# Designing an antibody Fv against a divalent cation tolerance protein

The target is the divalent cation tolerance protein of Cohaesibacter: MDNKFDAECLFVYGTCPDAEVGKAIARALLDARLVACVNLLPGMISLFRWDGKVEEAAEVAFIAKTSKSRMPAVKALFEKHHPYEEPALIALPVADGLPGFLSWVISETADPSPDAG

The starting Fv, numbered sequentially along each chain, is: VH: DVQLQESGPSLVKPSQTLSLTCSVTGDLKGINYLSWIRKFPGNRLEYMGFVKRSGKIFYNPSLKSRISITRDTSKNQYYLDLNSVTTEDTATYYCANDNKEYWGQGTLVTVSA VL: DIVLTQSPATLSVTPGNSVSLSCRASQSVVRLLHWYQQKSHESPRLLIKYATNLVSGIPSRFSGSGSGTDFTLSINSVETEDFGMYFCQQLGGTSETFGGGTKLEIK

Backbone model:
Amino acid sequence: MDNKFDAECLFVYGTCPDAEVGKAIARALLDARLVACVNLLPGMISLFRWDGKVEEAAEVAFIAKTSKSRMPAVKALFEKHHPYEEPALIALPVADGLPGFLSWVISETADPSPDAG
Amino acid sequence: DVQLQESGPSLVKPSQTLSLTCSVTGDLKGINYLSWIRKFPGNRLEYMGFVKRSGKIFYNPSLKSRISITRDTSKNQYYLDLNSVTTEDTATYYCANDNKEYWGQGTLVTVSA
Amino acid sequence: DIVLTQSPATLSVTPGNSVSLSCRASQSVVRLLHWYQQKSHESPRLLIKYATNLVSGIPSRFSGSGSGTDFTLSINSVETEDFGMYFCQQLGGTSETFGGGTKLEIK
Repeated sequence: MDNKFDAECLFVYGTCPDAEVGKAIARALLDARLVACVNLLPGMISLFRWDGKVEEAAEVAFIAKTSKSRMPAVKALFEKHHPYEEPALIALPVADGLPGFLSWVISETADPSPDAG
Repeated sequence: DVQLQESGPSLVKPSQTLSLTCSVTGDLKGINYLSWIRKFPGNRLEYMGFVKRSGKIFYNPSLKSRISITRDTSKNQYYLDLNSVTTEDTATYYCANDNKEYWGQGTLVTVSA
Repeated sequence: DIVLTQSPATLSVTPGNSVSLSCRASQSVVRLLHWYQQKSHESPRLLIKYATNLVSGIPSRFSGSGSGTDFTLSINSVETEDFGMYFCQQLGGTSETFGGGTKLEIK
């Protein structure tokens, strides 16, 4: 099996204040072909320290799959369109996966073929 | 839908501060950051900077020493200050939302002695 | 900064003919490029977002193509209402720069 696709794929985790923000960001990323897919998982309770206090918020988990080469643009677009000052977004390397799925992630985030005339 | 409208003086003297307001009405959820753009005589557009809903800012480096972009969330207003203007700052000034679907009508500011 | 070069500066066309407008970026913006139309005394109007996505309400005779550094706006069968300025804008960097524009005028 070609492990090259594993090395090129990223699992991207972030948080959104609600599903509407999550959908808007997801659509922008998908429209720009910066991610292959996005999952929005509601029902998350976030607990975090902010300005010396532990805060609690209901949030939506944001999960995307993409390629390494797209991550700089993913970060820029996510941050710019996100309502928070310092939004959470991290990338995890893919250690293994179904080859057809990983290949699809790379294919969906690749530049269009020059001969796609 | 979001409506944006620029307001401020149409004439500013050299060395003074140009101050403009962008008033936003309608569905404010369509604004994650607000941008200022200007169009010079001769149809050149220049991106000036933005402010996010959080208050985080970006300024075009060519303007960084002279520009200030601020907001008042209670009034849904955004402000542009450009210090020490010269005749080269004569332009039509626009505000626009983050995806640029909505622009104000633009306001022409002439810098003249 | 990312520089966008639009060509030609002026394009004369007879209504009914088709045209293509070029925008070239000094470095890759992936697909983070928008196209605008601006008519005299009007604000810019978003036509195409993310290189290829036609904005709702824009006539289907407009289309966008390209990625990376080379982008094209195509207008199939130009109509008299299409004359005006066309700008590209990149959103790949923190600074959102514009191209110098192409003026589309009647031949």

Every structure and every effect on binding described here comes from computation, not experiment.

## Light chain: L to Y at position 32

What happens when tyrosine enters this CDR-L1 position? Predicted affinity falls sharply. The leucine only grazes target A32, L34, A73 and L77, and the mutant has no reliable pose from which to read new contacts. The ring may be too bulky for this nonpolar spot. The starting design remains the running best.

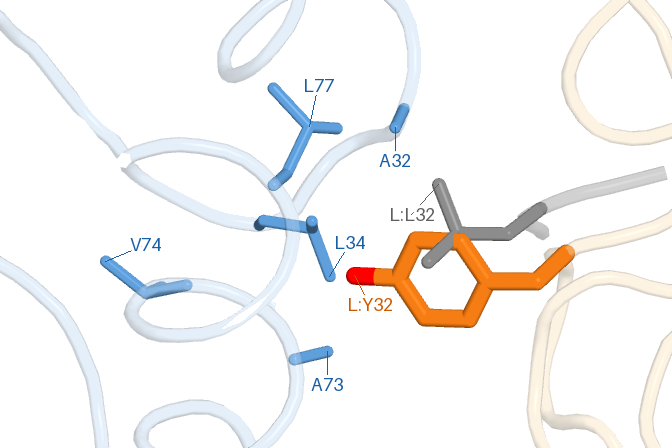
Light L to Y at position 32, overlaid on the earlier pose near target A32, L34, A73 and L77, with the old side chain gray, the new one orange and target residues blue. Here and below, any dashes link polar atoms that lie close in one sampled model; the discussion ignores those that don't recur across predictions.

## Heavy chain: Y to Q at position 33

Can glutamine stand in for this CDR-H1 tyrosine? Predicted binding is greatly reduced. The tyrosine lies against target K80, whereas the mutant cannot be placed with confidence. An aromatic face suits lysine's long side chain, and glutamine probably offers too little support. The tyrosine stays.

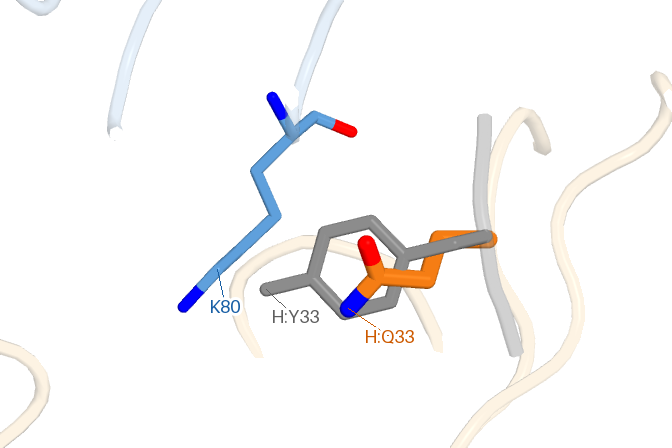
Heavy Y to Q at position 33, overlaid on the earlier pose beside target K80.

## Heavy chain: N to L at position 32; light chain: T to K at position 94

How do these replacements in CDR-H1 and CDR-L3 fare together? Predicted affinity rises. Heavy L32 still rests against target H81, though without the asparagine's hydrogen bond to its backbone. Light K94 brushes target E79, where threonine brushed K80.

Nearby, heavy R53 gains contact with target P83 and heavy S54 hydrogen-bonds to the P83 backbone, while a few contacts elsewhere lapse. A better seating of CDR-H2 may explain the gain, but neither replacement can be credited alone. Both enter the running best.

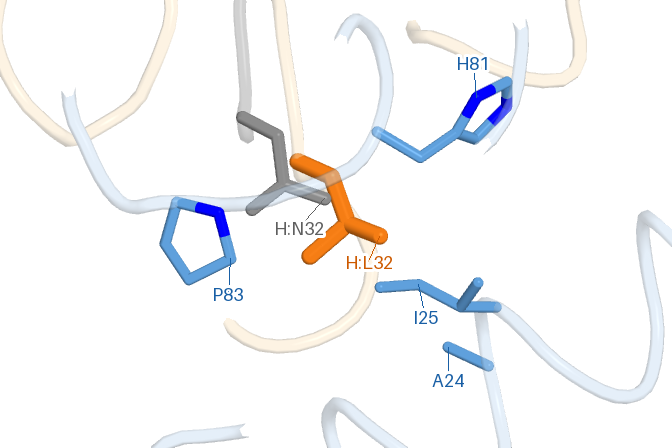
Heavy N to L at position 32, with target A24, I25, H81 and P83.

## Light chain: L to D at position 32

What does aspartate do at this CDR-L1 site? Predicted affinity decreases steeply. Of the leucine's neighbours on the target, only L77 stays within faint reach, and light N53 loses its hydrogen bond to the backbone of target D31. A charge is probably costly among nonpolar side chains that cannot replace its water. Leucine is retained.

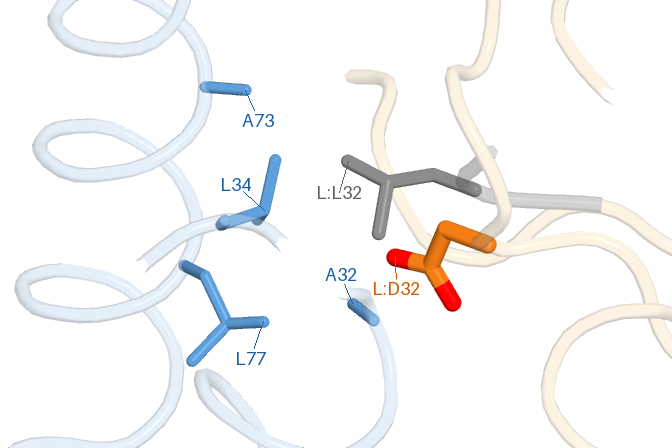
Light L to D at position 32, with target A32, L34, A73 and L77.

## Heavy chain: D to S at position 98; light chain: Y to M at position 50

What follows from changing CDR-H3 and CDR-L2 at once? Predicted binding is reduced. Heavy S98 skims target H81 as aspartate did, and light M50 meets target D31 and A32 as tyrosine did. Light S67 loses a hydrogen bond to target D111, but the contacts do not show which replacement is responsible. Neither is kept.

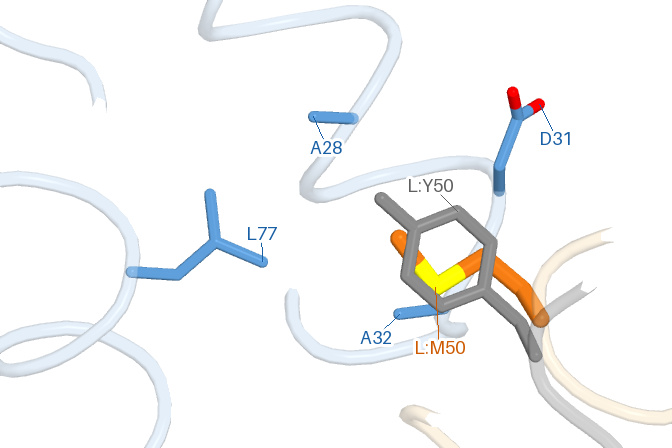
Light Y to M at position 50, with target A28, D31, A32 and L77.

## Light chain: G to D at position 93

How does CDR-L3 respond to an acid in place of this glycine? Predicted binding is essentially unchanged. The glycine's backbone hydrogen bond to target K80 gives way to a glancing contact, with no salt bridge. Gains elsewhere, including a hydrogen bond from light R31 to the backbone of target A110, may offset the loss. The running best keeps glycine.

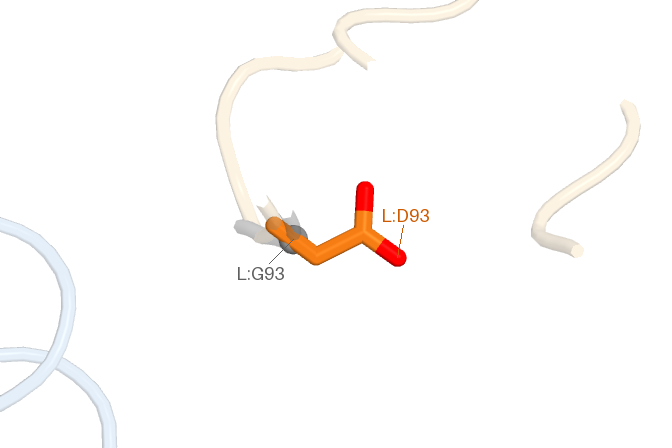
Light G to D at position 93, with no target residue near enough to be drawn.

## Light chain: Y to F at position 50

What is the effect of removing this CDR-L2 hydroxyl? Predicted affinity falls. Phenylalanine keeps the contacts with target D31 and A32 and adds A28, so lost packing is not the explanation. A polar group may be preferred next to the charged D31, although no specific hydrogen bond accounts for it. Tyrosine stays.

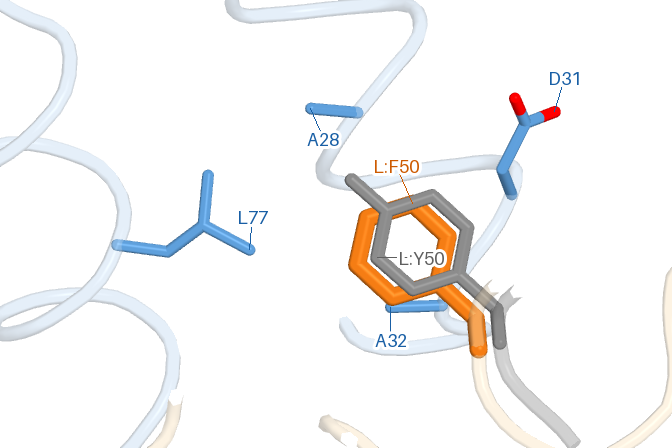
Light Y to F at position 50, with target A28, D31, A32 and L77.

## Light chain: L to I at position 32

Are leucine and its isomer interchangeable here? Predicted affinity decreases. Isoleucine remains loosely in touch with target A32, L34 and L77 but no longer reaches A73. Alongside the tyrosine and aspartate mutants, this suggests that the site selects for shape as well as nonpolar character. The running best is unaltered.

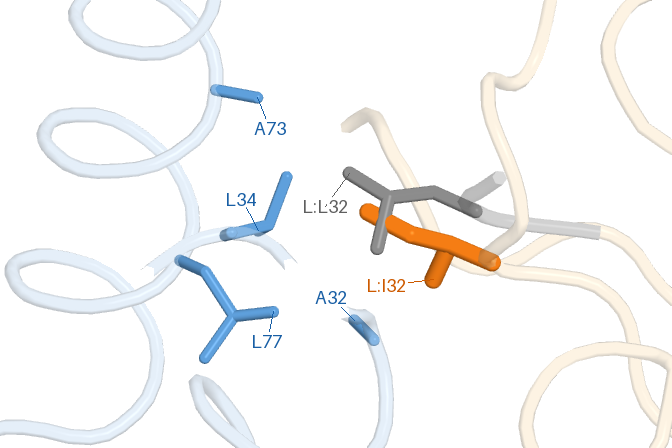
Light L to I at position 32, with target A32, L34, A73 and L77.

## Heavy chain: L to Y at position 32

What comes of a larger side chain at this CDR-H1 position? Predicted binding is reduced. Leucine contacts target H81, and tyrosine extends this to V21, A24 and P83. However, heavy R53 loses contact with target P83, and heavy S54 loses both its backbone-to-backbone hydrogen bond with P83 and its contact with Y84. The ring seems to win its surface at the expense of CDR-H2, and it is not carried forward.

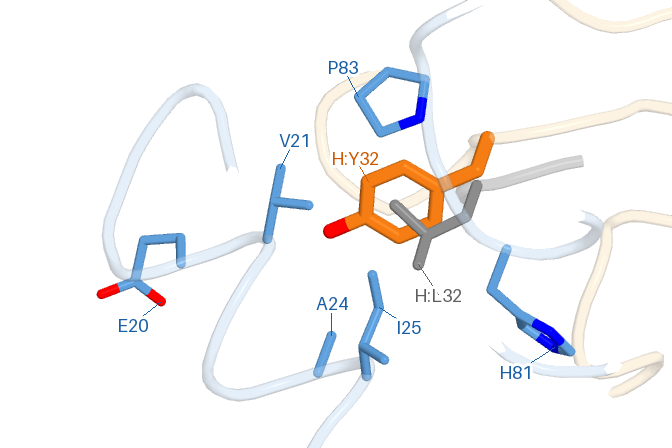
Heavy L to Y at position 32, with target V21, A24, H81 and P83.

## Light chain: R to I at position 31 and K to Y at position 49

What happens when positive charges leave both CDR-L1 and the framework? Predicted affinity falls. Light R31 sits close to the like-charged target R33; isoleucine removes that pairing and contacts A32, R33 and P112. Light Y49 presses against target D31, which lysine only grazed.

These contacts look favorable and leave the decline unexplained. Lost attraction to nearby target acids is one possibility, but the replacements are not tested separately. Both are dropped.

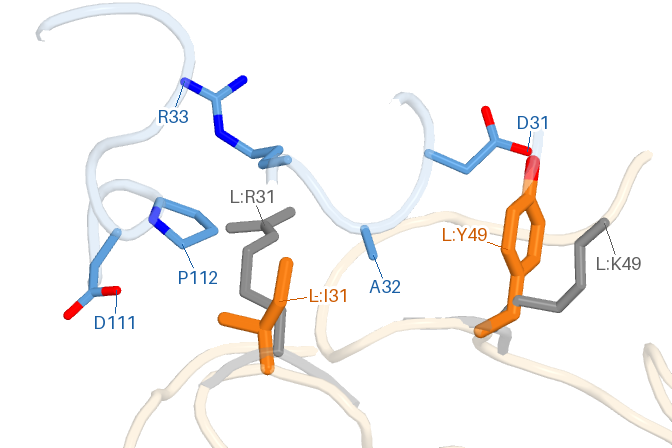
Light R to I at position 31 and K to Y at position 49, with target D31, A32, R33, D111 and P112.

## Heavy chain: K to I at position 56

How does a branched, nonpolar residue fare in place of this CDR-H2 lysine? Predicted affinity increases. The lysine forms a salt bridge with target E79 and a hydrogen bond to the E85 backbone. Isoleucine gives up both and nestles against Y84 and E85. Neighbouring contacts shift too, with heavy L32 reaching target A24 and heavy K52 exchanging a hydrogen bond to the Y84 backbone for one to the K80 backbone.

Exposed salt bridges compete with water, so covering the target loop with a compact side chain may be worth more. This mutant becomes the running best.

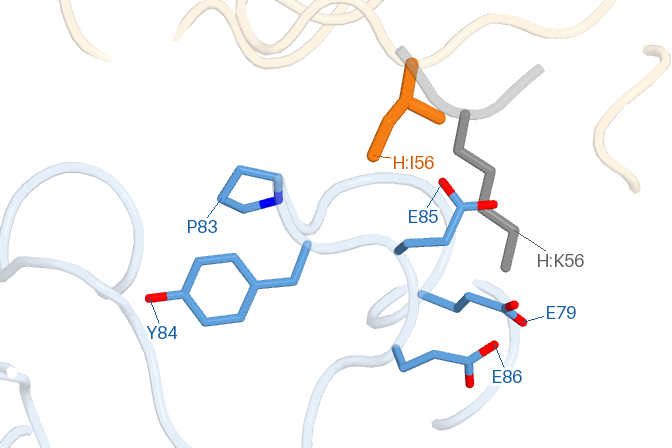
Heavy K to I at position 56, with target E79, Y84 and E85.

## Heavy chain: F to E at position 50

What does glutamate bring to this CDR-H2 position? Predicted binding is reduced. Phenylalanine lies against target K80, and glutamate forms a salt bridge with it instead. Meanwhile K80 loses its contact with heavy K52 and its hydrogen bond to the light L91 backbone. Since light E96 already pairs with this lysine, another acid probably adds less than the ring provides. Phenylalanine remains.

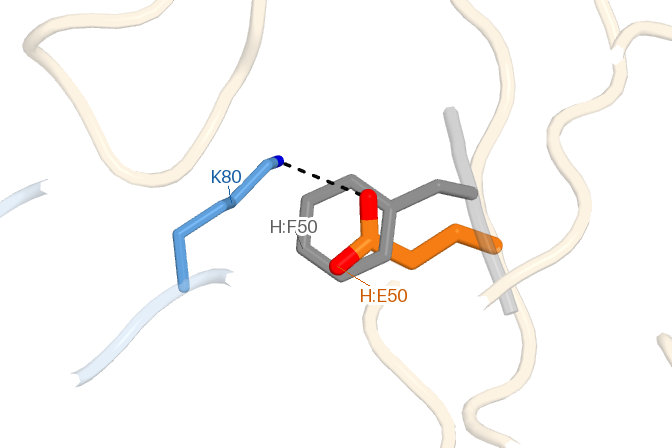
Heavy F to E at position 50, beside target K80.

## Light chain: G to F at position 92

What results from adding an aromatic ring to CDR-L3? Predicted affinity rises. Glycine scarcely reaches target A76, while phenylalanine covers P72, A73 and A76. These small helix residues offer a nonpolar surface with room for a ring, the likely source of the gain. Light R31 also acquires a salt bridge with target D111, and light L32 settles against A73. The replacement joins the running best.

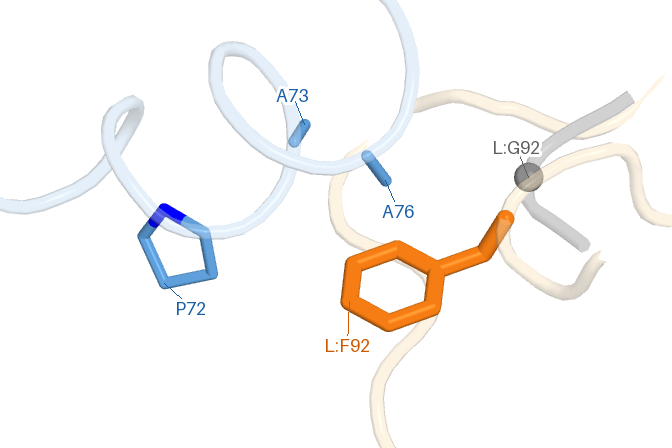
Light G to F at position 92, with target P72, A73 and A76.

## Light chain: Y to N at position 50

How does a small amide compare with tyrosine in CDR-L2? Predicted binding is about the same. Asparagine keeps the contact with target A32 but not D31, and light T52 loses touch with target P112. The ring thus appears dispensable. Given the phenylalanine result, polarity may matter more than size here. With nothing clearly gained, tyrosine stays.

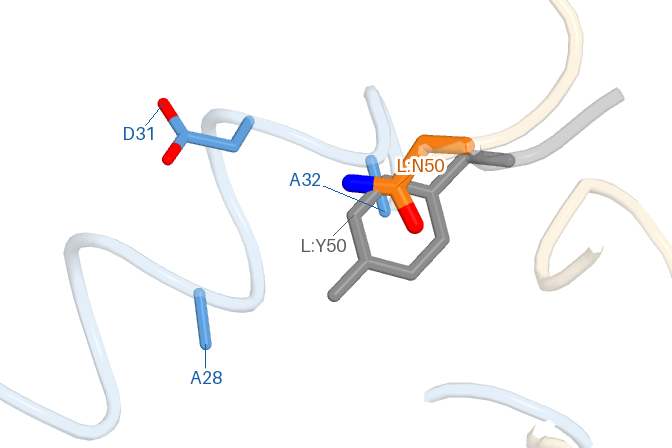
Light Y to N at position 50, with target A28, D31 and A32.

## Heavy chain: L to I at position 32 and Y to S at position 33

What is the effect of these adjacent CDR-H1 replacements? Predicted affinity decreases. Heavy I32 keeps the leucine's contact with target H81 but loses A24. Serine makes no lasting contact where tyrosine met K80 and H81, and heavy F50 and K52 also come away from K80. The earlier glutamine mutant points to the missing ring as a cause, though isoleucine may contribute. Neither replacement is adopted.

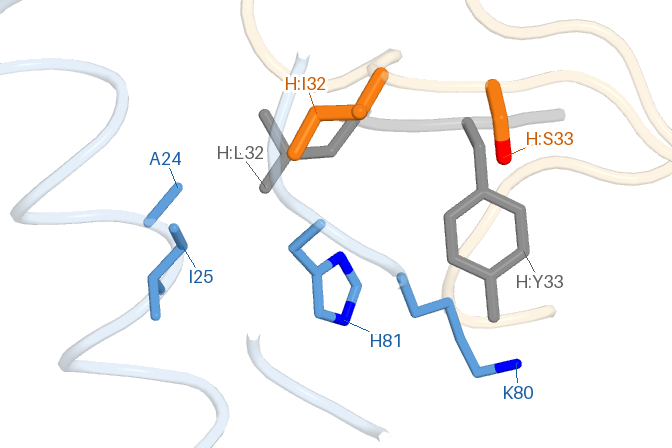
Heavy L to I at position 32 and Y to S at position 33, with target A24, K80 and H81.

## Light chain: V to D at position 30

How does a negative charge fare at this CDR-L1 position? Predicted binding is improved. Aspartate preserves the valine's contacts with target R70 and A73 and adds a salt bridge with R70. Light R31 also rearranges to lie against target L34 and R70. Unlike aspartate at light position 32, this acid has a positive partner, which probably explains the benefit. It is carried forward.

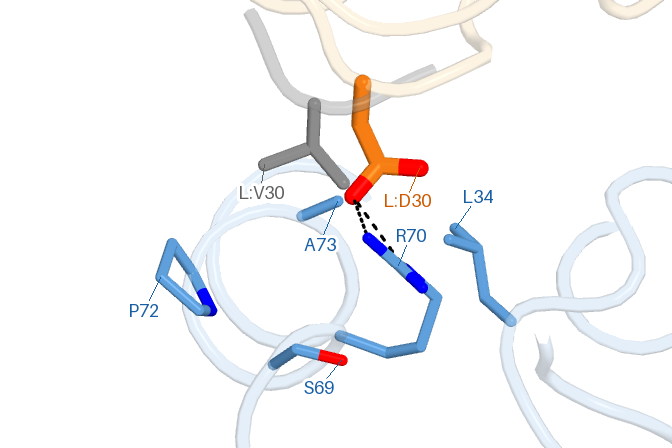
Light V to D at position 30, with target L34, R70 and A73.

## The resulting design and what the target wants

The overall best carries heavy L32 and I56 with light D30, F92 and K94. Its interface is modelled with confidence, and its predicted affinity is far above that of the starting design.

Its sequence is: VH: DVQLQESGPSLVKPSQTLSLTCSVTGDLKGILYLSWIRKFPGNRLEYMGFVKRSGIIFYNPSLKSRISITRDTSKNQYYLDLNSVTTEDTATYYCANDNKEYWGQGTLVTVSA VL: DIVLTQSPATLSVTPGNSVSLSCRASQSVDRLLHWYQQKSHESPRLLIKYATNLVSGIPSRFSGSGSGTDFTLSINSVETEDFGMYFCQQLFGKSETFGGGTKLEIK

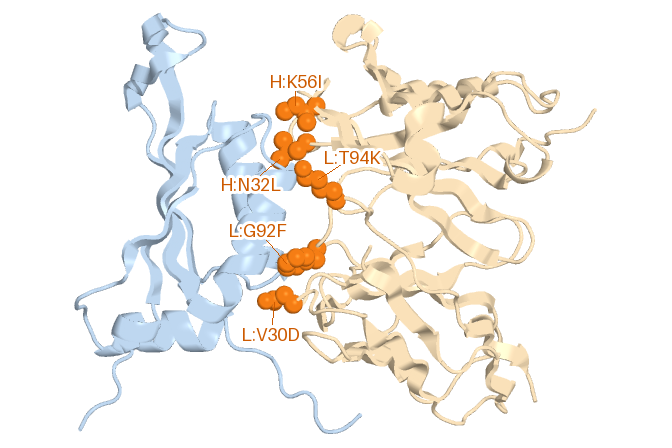
The whole final complex, with the target pale blue, the binder pale orange and side chains that differ from the start as orange spheres.

The predictions favor an interface built around target K80 and H81. Aromatic heavy Y33 and F50 lie against K80, light E96 supplies its counter-charge, and the light L91 and G93 backbones hydrogen-bond to it. Heavy position 32 does best with leucine among the designs compared. Along the adjoining target loop, heavy K52 and S54 bind the backbone, and nonpolar heavy I56 covers Y84 and E85.

On the light chain, the predictions favor an acid at position 30 facing target R70, leucine at 32, tyrosine or asparagine at 50, and an aromatic ring at 92 over target P72, A73 and A76.

They argue against removing the rings around target K80, enlarging heavy position 32 to tyrosine, or putting charge, bulk or different branching at light position 32. Extra contacts and salt bridges appear to help only when they preserve the fit around them.